The target is a Panacea domain-containing protein from Microbacteriaceae, similar to the antitoxin SocA; the sequence used here may be a single domain of it. Its site is largely helical, with neighboring loops, and mixes hydrophobic side chains with charged ones.

Target sequence: MTTAMTAASYLLTKSLTGDMQLQKLLYYSQAWHLAWTGRPLFDDTIEAWQKGPVVRCVWIDNKRGHIQPDKDGTGLSAYETDVINAVYETYGRHGGAALSGFTHVESPWIEAREGLDANAASRRPISRKTILKCMTRKSIHGDKLTPKPPAPQRDASDAQRFTAAADRQGAKWAETFAELRLR

The starting design is a 70-residue minibinder with three helices: MTEEQRDVFLEYVFDIARESGVDVSAVPEPPEEIIELAEKAIFDNDLKSGAEKALAAFEEQLESEEEANQ

Backbone model:
């Protein structure tokens, strides 16, 4: 687990189209890391601002020019870097206004703003559970804005555990698997 | 992988089944086989294929129970 500031330092080494795009790329980096691992990329609160999800400390420091770009991604694991890269590949072609529009029609932002006027200022936190639900649904439906997940971080015991469980299931449900058209 | 990932995945698979007209009230808890399919789907990061397999296994379980009751 890292920090939003560390992720922002790495993102700023990429071709960004403004401050709002940085915030939405941070949001989607957190969102897809939660979806793929069940754990947050960072513990920093994401707030439901009028124009979409924002990490306030990153917004302030970026506006002041206080964030140093870090191409080496110091403080990121290889997997965390791969997540941010996958998110950038999918969302980075869109400017901040378009990304803001995507978040406005997604449940995490909508639910955090429940009962607020459209133009109301808010610092309400966006729920991580709602983020996980939203991205899980997108993955199941094959949404076009679904990044390709990085190779999972596996150790040998985890891979063996799931392989053995799948093999027991496969033997028990062999006819069912034959009838499913695998991909 | 976390229990929350699995529970969120399974909750949505049952939502799909319910919207498709399947009587999910007859299966209040997922069978062990469906739980294992969910865990594999999450481990492989292949939720679309995993959801299709879990739903098919669920429907076959229900059909098998209906045949046993005739």
């Amino acid at each position: 687990m890292t920090t939003a500031m560390t992720a922002a330092s790495y993102l700023l080494t990429k071709s960004l189209t403004g401050d709002m795009q940085l915030q939405k790329l941070l949001y989607y980096s957190q969102a897809w890391h939660l979806a793929w691992t069940g754990r947050p990329l960072f513990d920093d609160t994401i707030e439901a601002w009028q124009k979409g999800p924002v990490v306030r400390c990153v917004w302030i420091d970026n506006k002041r020019g206080h964030i140093q770009p870090d191409k080496d991604g110091t403080g990121l694991s290889a997997y965390e870097t791969d997540v941010i890269n996958a998110v950038y590949e999918t969302y980075g072609r869109h400017g901040g206004a378009a990304l803001s529009g995507f978040t406005h029609v997604e449940s995490p932002w909508i639910e955090a703003r429940e009962g607020l006027d459209a133009n109301a200022a808010s610092r309400r936190p966006i729920s991580r559970k709602t983020i996980l639900k939203c991205m899980t649904r997108k993955s199941i439906h094959g949404d076009k804005l679904t990044p390709k997940p990085p190779a999972p971080q596996r150790d040998a015991s985890d891979a063996q555990r799931f392989t053995a469980a799948a093999d027991r299931q496969g033997a028990k449900w062999a006819e069912t698997f034959a009838e499913l058209r695998l991909r | 992988m976390t229990e929350e990932q699995r529970d969120v995945f399974l909750e949505y698979v049952f939502d799909i089944a319910r919207e498709s007209g399947v009587d999910v009230s007859a299966v209040p808890e997922p069978p062990e086989e469906i739980i294992e399919l969910a865990e594999k789907a999450i481990f492989d990061n292949d939720l679309k294929s995993g959801a299709e397999k879990a739903l098919a296994a669920f429907e076959e379980q229900l059909e098998s129970e209906e045949e046993a009751n005739q």

All structures and binding effects described here are computed, and none comes from experiment. Each design makes one or more swaps in the binder and is compared with the parent sequence, the best design up to that point.

At the outset, the binder's first helix runs along the target from Leu132 to His141. Its second helix meets target Phe162, and its third rests against target Ile140.

## Design 1: positions 45, 46 and 56

Asn45Ile/Asp46Glu/Ala56Asp ranks far lower than the starting design, and no reliable pose emerges. Of these binder residues, only Asn45 has a steady contact in the parent, with target Pro149. Asparagine and aspartate often support turns, so replacing both may disturb the binder's loop, while aspartate is a poor helix former at position 56. These effects cannot be separated.

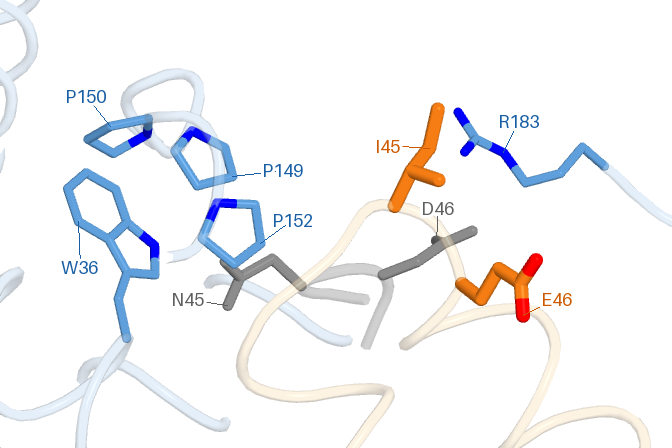
Asn45Ile and Asp46Glu are laid onto the parent pose near target Trp36 and Pro149, with old side chains gray, new ones orange and target residues blue. In every panel, a dashed line is a polar contact in that particular model; the text goes by what most predictions agree on, which may be fewer bonds.

## Design 2: position 12

Tyr12Met leaves the ranking essentially unchanged. In the first helix, tyrosine packs against target Arg137, Ile140 and His141 and hydrogen bonds to the histidine. Methionine keeps Arg137 and Ile140 and adds Lys133, while a shift in pose brings binder Ile16 against His141. The hydrogen bond seems dispensable, perhaps because new packing compensates. The parent stays.

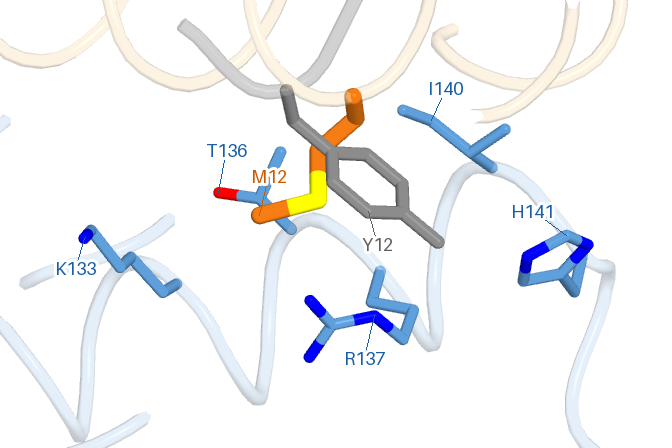
Tyr12Met is shown with target Lys133, Arg137, Ile140 and His141.

## Design 3: positions 36, 47 and 48

Glu36Ile/Leu47Thr/Lys48Ile is predicted to destabilize the complex severely, leaving the binder's placement uncertain. In the parent's third helix, Leu47 covers target Thr136, Ser139 and Ile140, and Lys48 also touches Ile140; binder Glu36 has no regular partner. Threonine offers less hydrophobic surface than leucine, and both threonine and isoleucine branch close to the backbone. Poorer packing at this helix is a plausible but untested cause.

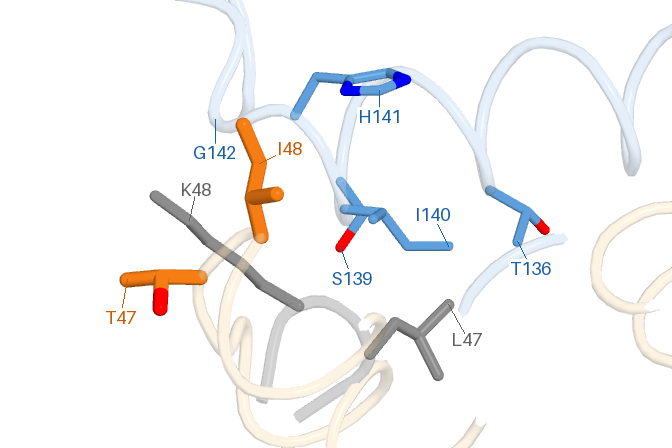
Leu47Thr and Lys48Ile appear beside target Thr136, Ser139 and Ile140.

## Design 4: position 51

With Ala51Glu alone, the design ranks much lower and has no dependable pose. The alanine's methyl group, on the third helix, sits against target Ile140. Glutamate probably crowds this contact and puts a charge where water cannot easily reach it.

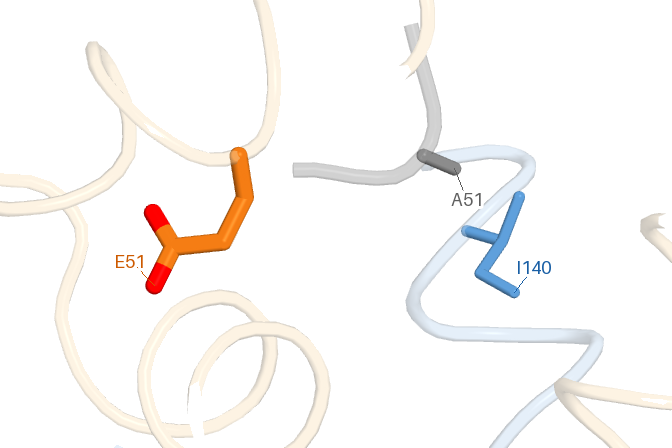
Ala51Glu is overlaid on the parent pose next to target Ile140.

## Design 5: position 5

Gln5Met is predicted to bind much worse. From the first helix, glutamine hydrogen bonds to the backbone of target Ala35 and Trp36 and packs against Thr37 and Gly38. Methionine retains that packing and reaches Leu132, but the hydrogen bonds disappear and the pose moves. In this parent, the amide may be important for holding the helix in place.

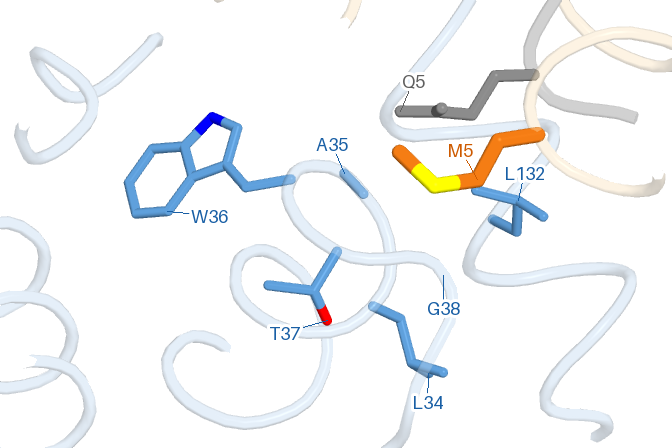
Gln5Met is shown with target Ala35, Trp36, Thr37, Gly38 and Leu132.

## Design 6: positions 12, 36 and 61

Tyr12Ile/Glu36Ile/Gln61Ser ranks higher and becomes the parent sequence. Ile12 gives up the tyrosine's contacts with target His141 but packs across Lys133, Thr136, Arg137 and Ile140. The pose adjusts, and binder Asp15 gains a salt bridge to target Lys133. Binder Ile36 only grazes target Phe162, and position 61 remains without a steady contact.

A compact hydrophobic side chain suits a patch formed by isoleucine, threonine and the aliphatic stems of lysine and arginine. Ile12 is therefore a reasonable candidate for the gain, although no design isolates it.

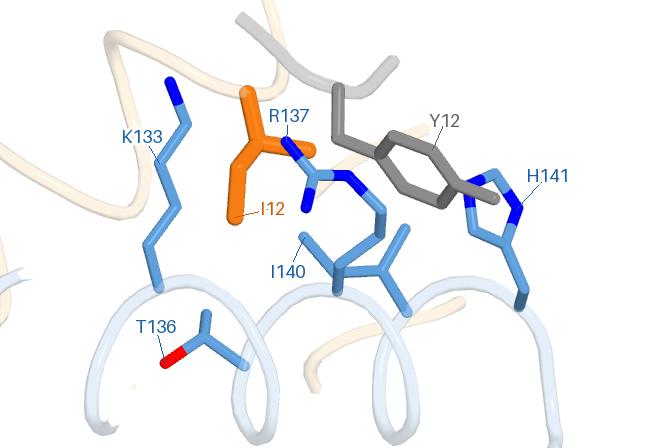
Tyr12Ile is shown among target Lys133, Thr136, Arg137, Ile140 and His141.

## Design 7: position 5

Gln5Glu is predicted to destabilize the complex greatly, and the binder finds no convincing placement. Glutamate has nearly the shape of glutamine but cannot donate hydrogen bonds. It would probably present a negative charge to the backbone carbonyls of target Ala35 and Trp36, turning an attraction into a repulsion.

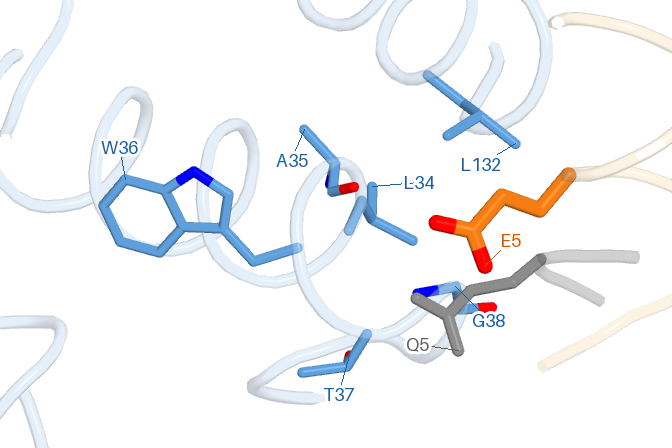
Gln5Glu appears with target Ala35, Trp36, Thr37 and Gly38.

## Design 8: position 53

Lys53Ala ranks about level with the parent, which is retained. Neither side chain makes a lasting contact with the target from this point on the third helix. Both are also comfortable in helices, so there is little apparent reason for a change.

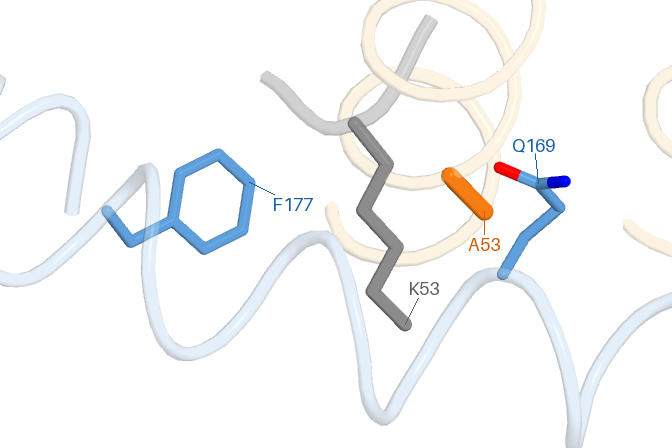
Lys53Ala is shown with target Gln169 and Phe177.

## Design 9: position 5

Gln5Met, now made in the parent from design 6, is predicted to bind about equally well and is not carried forward. Methionine again loses the backbone hydrogen bonds, but packs against target Trp36, Thr37 and Gly38 without displacing the binder. Elsewhere, binder Phe43 loses touch with target Ala159.

The contrast with design 5 shows that a swap's effect depends on the surrounding sequence. This parent may hold its first helix well enough to tolerate a neutral replacement for the amide, though not the charge of glutamate.

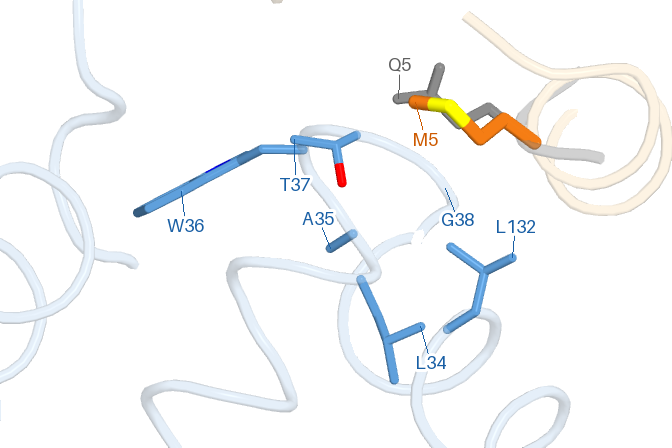
Gln5Met is shown against target Trp36, Thr37 and Gly38.

## Design 10: position 43

Phe43Trp makes no appreciable difference to the ranking. In the second helix, phenylalanine packs against target Arg154, Ala159 and Phe162. Tryptophan trades Ala159 for Asp158 and adds a backbone hydrogen bond with Arg154. The site evidently has room for a larger ring but does not reward it, so Phe43 remains.

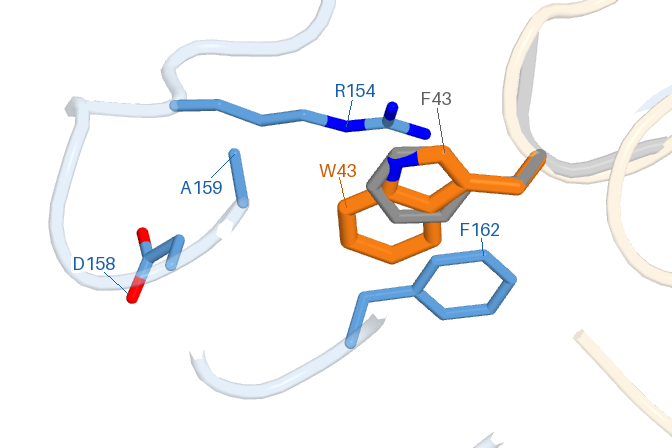
Phe43Trp is shown near target Arg154, Asp158 and Phe162, with the parent laid onto the new pose.

## Design 11: positions 45, 51 and 53

Asn45Leu/Ala51Val/Lys53Ala is predicted to bind worse. Leu45 adds target Trp36 to the existing Pro149 contact, Val51 still meets Ile140, and Ala53 brushes Phe177. As the pose shifts, binder Gln5 reaches target Leu132 and binder Leu47 leaves Ser139.

Since Lys53Ala is neutral alone, suspicion falls on the other swaps. Valine may push the third helix outward, or leucine may suit the loop poorly.

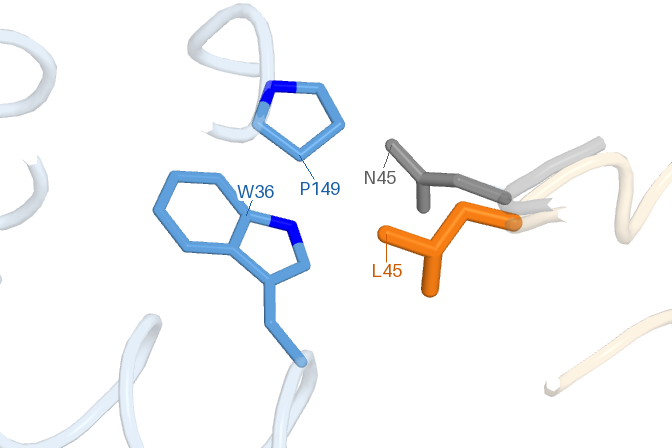
Asn45Leu is shown beside target Trp36 and Pro149.

## Design 12: position 4

The ranking holds roughly steady with Glu4Gln, and the parent is kept. Both side chains pack against target Leu132 from the first helix, although the pose moves and binder Phe43 loses target Ala159. The contact probably relies on the aliphatic stem they share, with little role for the charge.

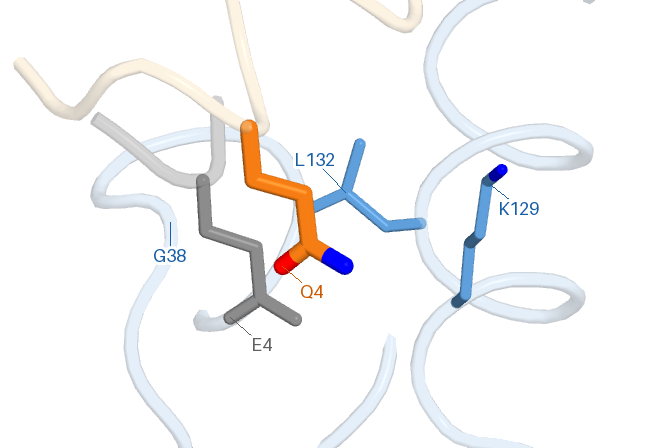
Glu4Gln appears with target Gly38, Lys129 and Leu132.

## Design 13: positions 40, 48 and 51

Lys40Arg/Lys48Glu/Ala51Glu ranks far lower, with no trustworthy model of the complex. In the parent, Lys40 touches target Phe162, while Lys48 and Ala51 both contact target Ile140. Ala51Glu is highly unfavorable by itself in design 4 and could account for this result. Little can therefore be concluded about either lysine swap.

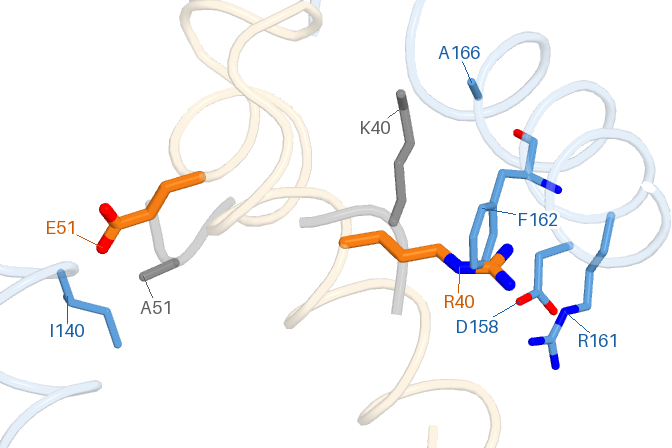
Lys40Arg and Ala51Glu are placed on the parent pose near target Ile140, Arg161 and Phe162.

## Design 14: positions 12, 43 and 51

A large drop in rank follows Ile12Met/Phe43Tyr/Ala51Val. Met12 loses target Lys133, and Tyr43 keeps Arg154 but leaves Ala159 and Phe162. Val51 stays against Ile140. The binder shifts, separating its Gln5 from the backbone of target Trp36, its Phe9 from Ile140 and its Leu47 from Ser139.

Each swap is chemically modest, yet together they loosen contacts on all three helices. The lost Ser139 contact recalls design 11, which also contains Val51, but neither design singles out that residue.

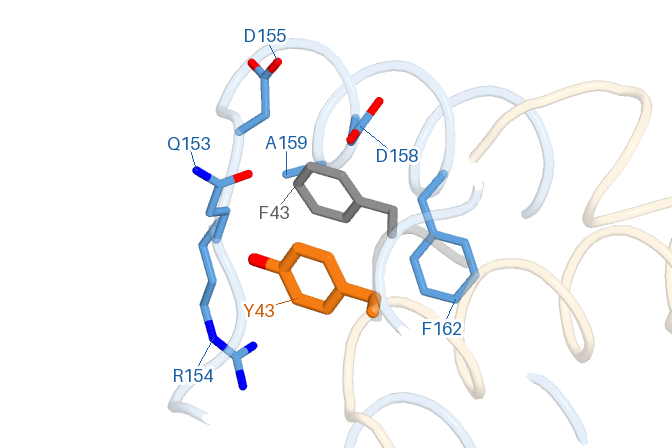
Phe43Tyr is shown with target Arg154, Asp158, Ala159 and Phe162.

## Design 15: positions 9, 39 and 43

Phe9Tyr/Glu39Ile/Phe43Ser is predicted to bind far worse, and its pose is unresolved. In the parent, Phe9 packs against target Ile140, Glu39 forms a salt bridge with Arg161 and touches Phe162, and Phe43 also lies against Phe162. The swaps add a hydroxyl at a hydrophobic contact, remove a charge partner and strip away an aromatic ring. Any of these could contribute.

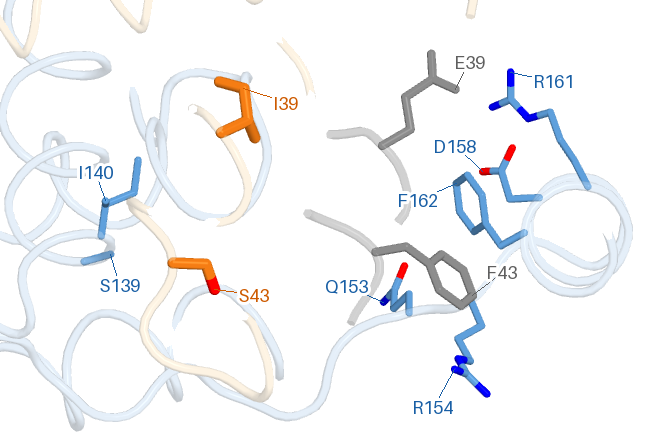
Glu39Ile and Phe43Ser are superimposed on the parent pose near target Arg154, Arg161 and Phe162.

## Design 16: position 37

Leu37Ala ranks lower. Neither residue makes steady contact with the target from the second helix, yet the pose changes. Binder Arg6 and Leu10 meet target Trp173, binder Asp7 hydrogen bonds to Thr176, and binder Phe43 leaves Ala159. These contacts do not explain the decline. Leucine may instead support the packing of the binder's own helices.

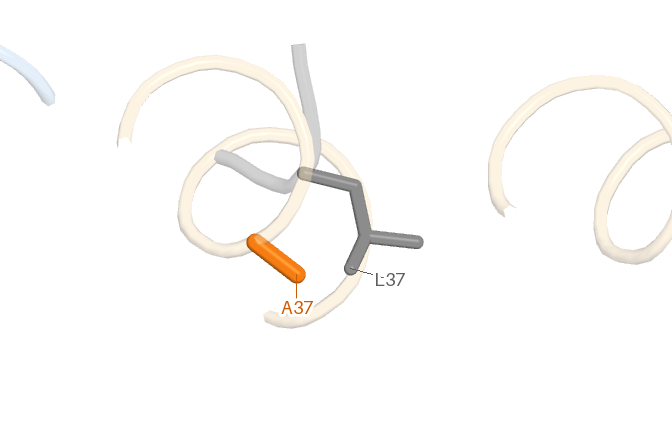
Leu37Ala is shown with the parent laid onto the new pose and no target residue close enough to draw.

## Design 17: position 45

Asn45Gln is predicted to stabilize the complex, and this design becomes the parent sequence. In the loop between the second and third helices, asparagine touches only target Pro149. With an adjustment of the pose, glutamine keeps that contact, packs against target Trp36 and hydrogen bonds to its backbone.

The extra methylene group probably brings the amide within reach. Leucine also reaches Trp36 in design 11 but cannot form this bond, which suggests that both length and polarity matter.

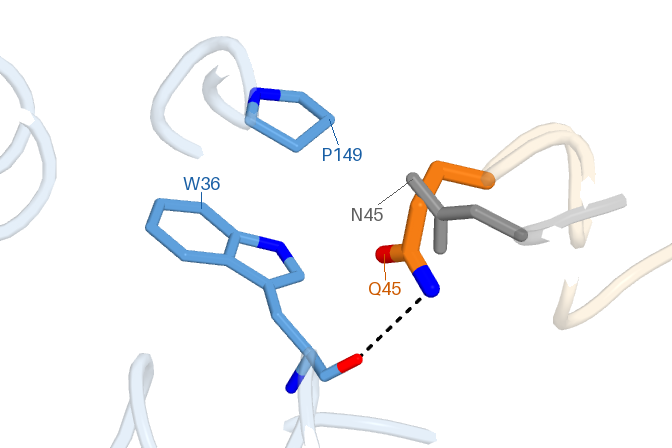
Asn45Gln is shown beside target Trp36 and Pro149.

## Design 18: positions 5, 8 and 47

Gln5Lys/Val8Ser/Leu47Gln ranks much lower and yields no credible pose. Lysine replaces the amide that bonds to the backbone of target Ala35 and Trp36. Serine shrinks the side chain packed among target Lys129, Leu132, Lys133 and Thr136, and glutamine puts a polar group where Leu47 covers Thr136, Ser139 and Ile140. The combined loss of hydrophobic packing and hydrogen bonding is a likely cause, though each swap's share is unknown.

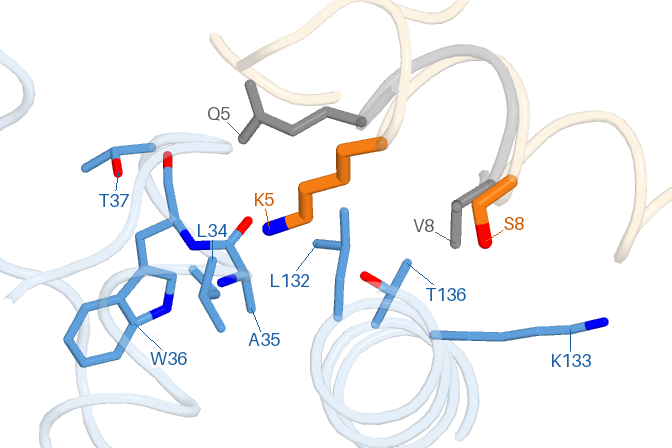
Gln5Lys and Val8Ser are laid onto the parent pose near target Ala35, Trp36, Leu132, Lys133 and Thr136.

## The resulting binder

Design 17 is the best overall. It carries Tyr12Ile/Glu36Ile/Asn45Gln/Gln61Ser, ranks higher than the starting design and has a confidently predicted interface.

Final sequence: MTEEQRDVFLEIVFDIARESGVDVSAVPEPPEEIIILAEKAIFDQDLKSGAEKALAAFEESLESEEEANQ

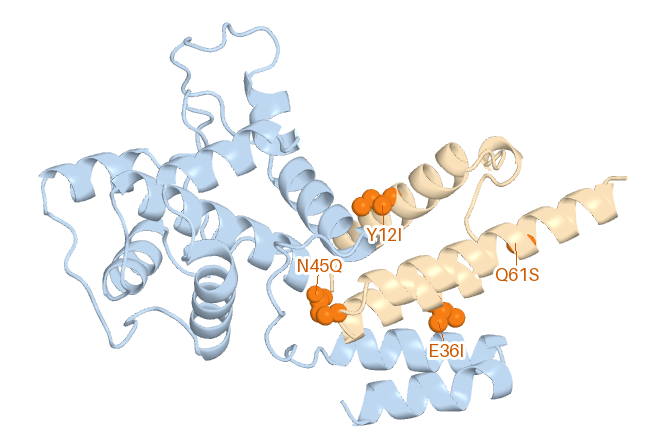
The final complex is shown with the target pale blue, the binder pale orange and the side chains that differ from the start as orange spheres.

## What the target wants

The predictions favor close, largely hydrophobic packing along the target helix bearing Thr136 and Ile140. Binder Val8, Phe9 and Ile12 supply it from the first helix, and Leu47, the stem of Lys48 and Ala51 from the third. Position 12 does well with an aliphatic side chain, while position 51 appears to need a small, uncharged one. At the rim, binder Glu11 pairs with target Lys129 and Lys133, and Asp15 with Lys133 and Arg137, although neither acidic residue is tested by a swap.

Near target Trp36, the models favor glutamine at binder positions 5 and 45, where neutral amides can hydrogen bond to the target backbone. Against target Phe162, binder position 43 accepts phenylalanine or tryptophan. Positions 4 and 53 tolerate the single swaps tried.

The clearest things to avoid are glutamate at position 5 or 51 and alanine in place of Leu37. Methionine at position 5 is risky because its effect depends on the parent. Designs with valine at 51, or with polar replacements at 8, 43 or 47, also rank lower, but that evidence comes only from combined swaps.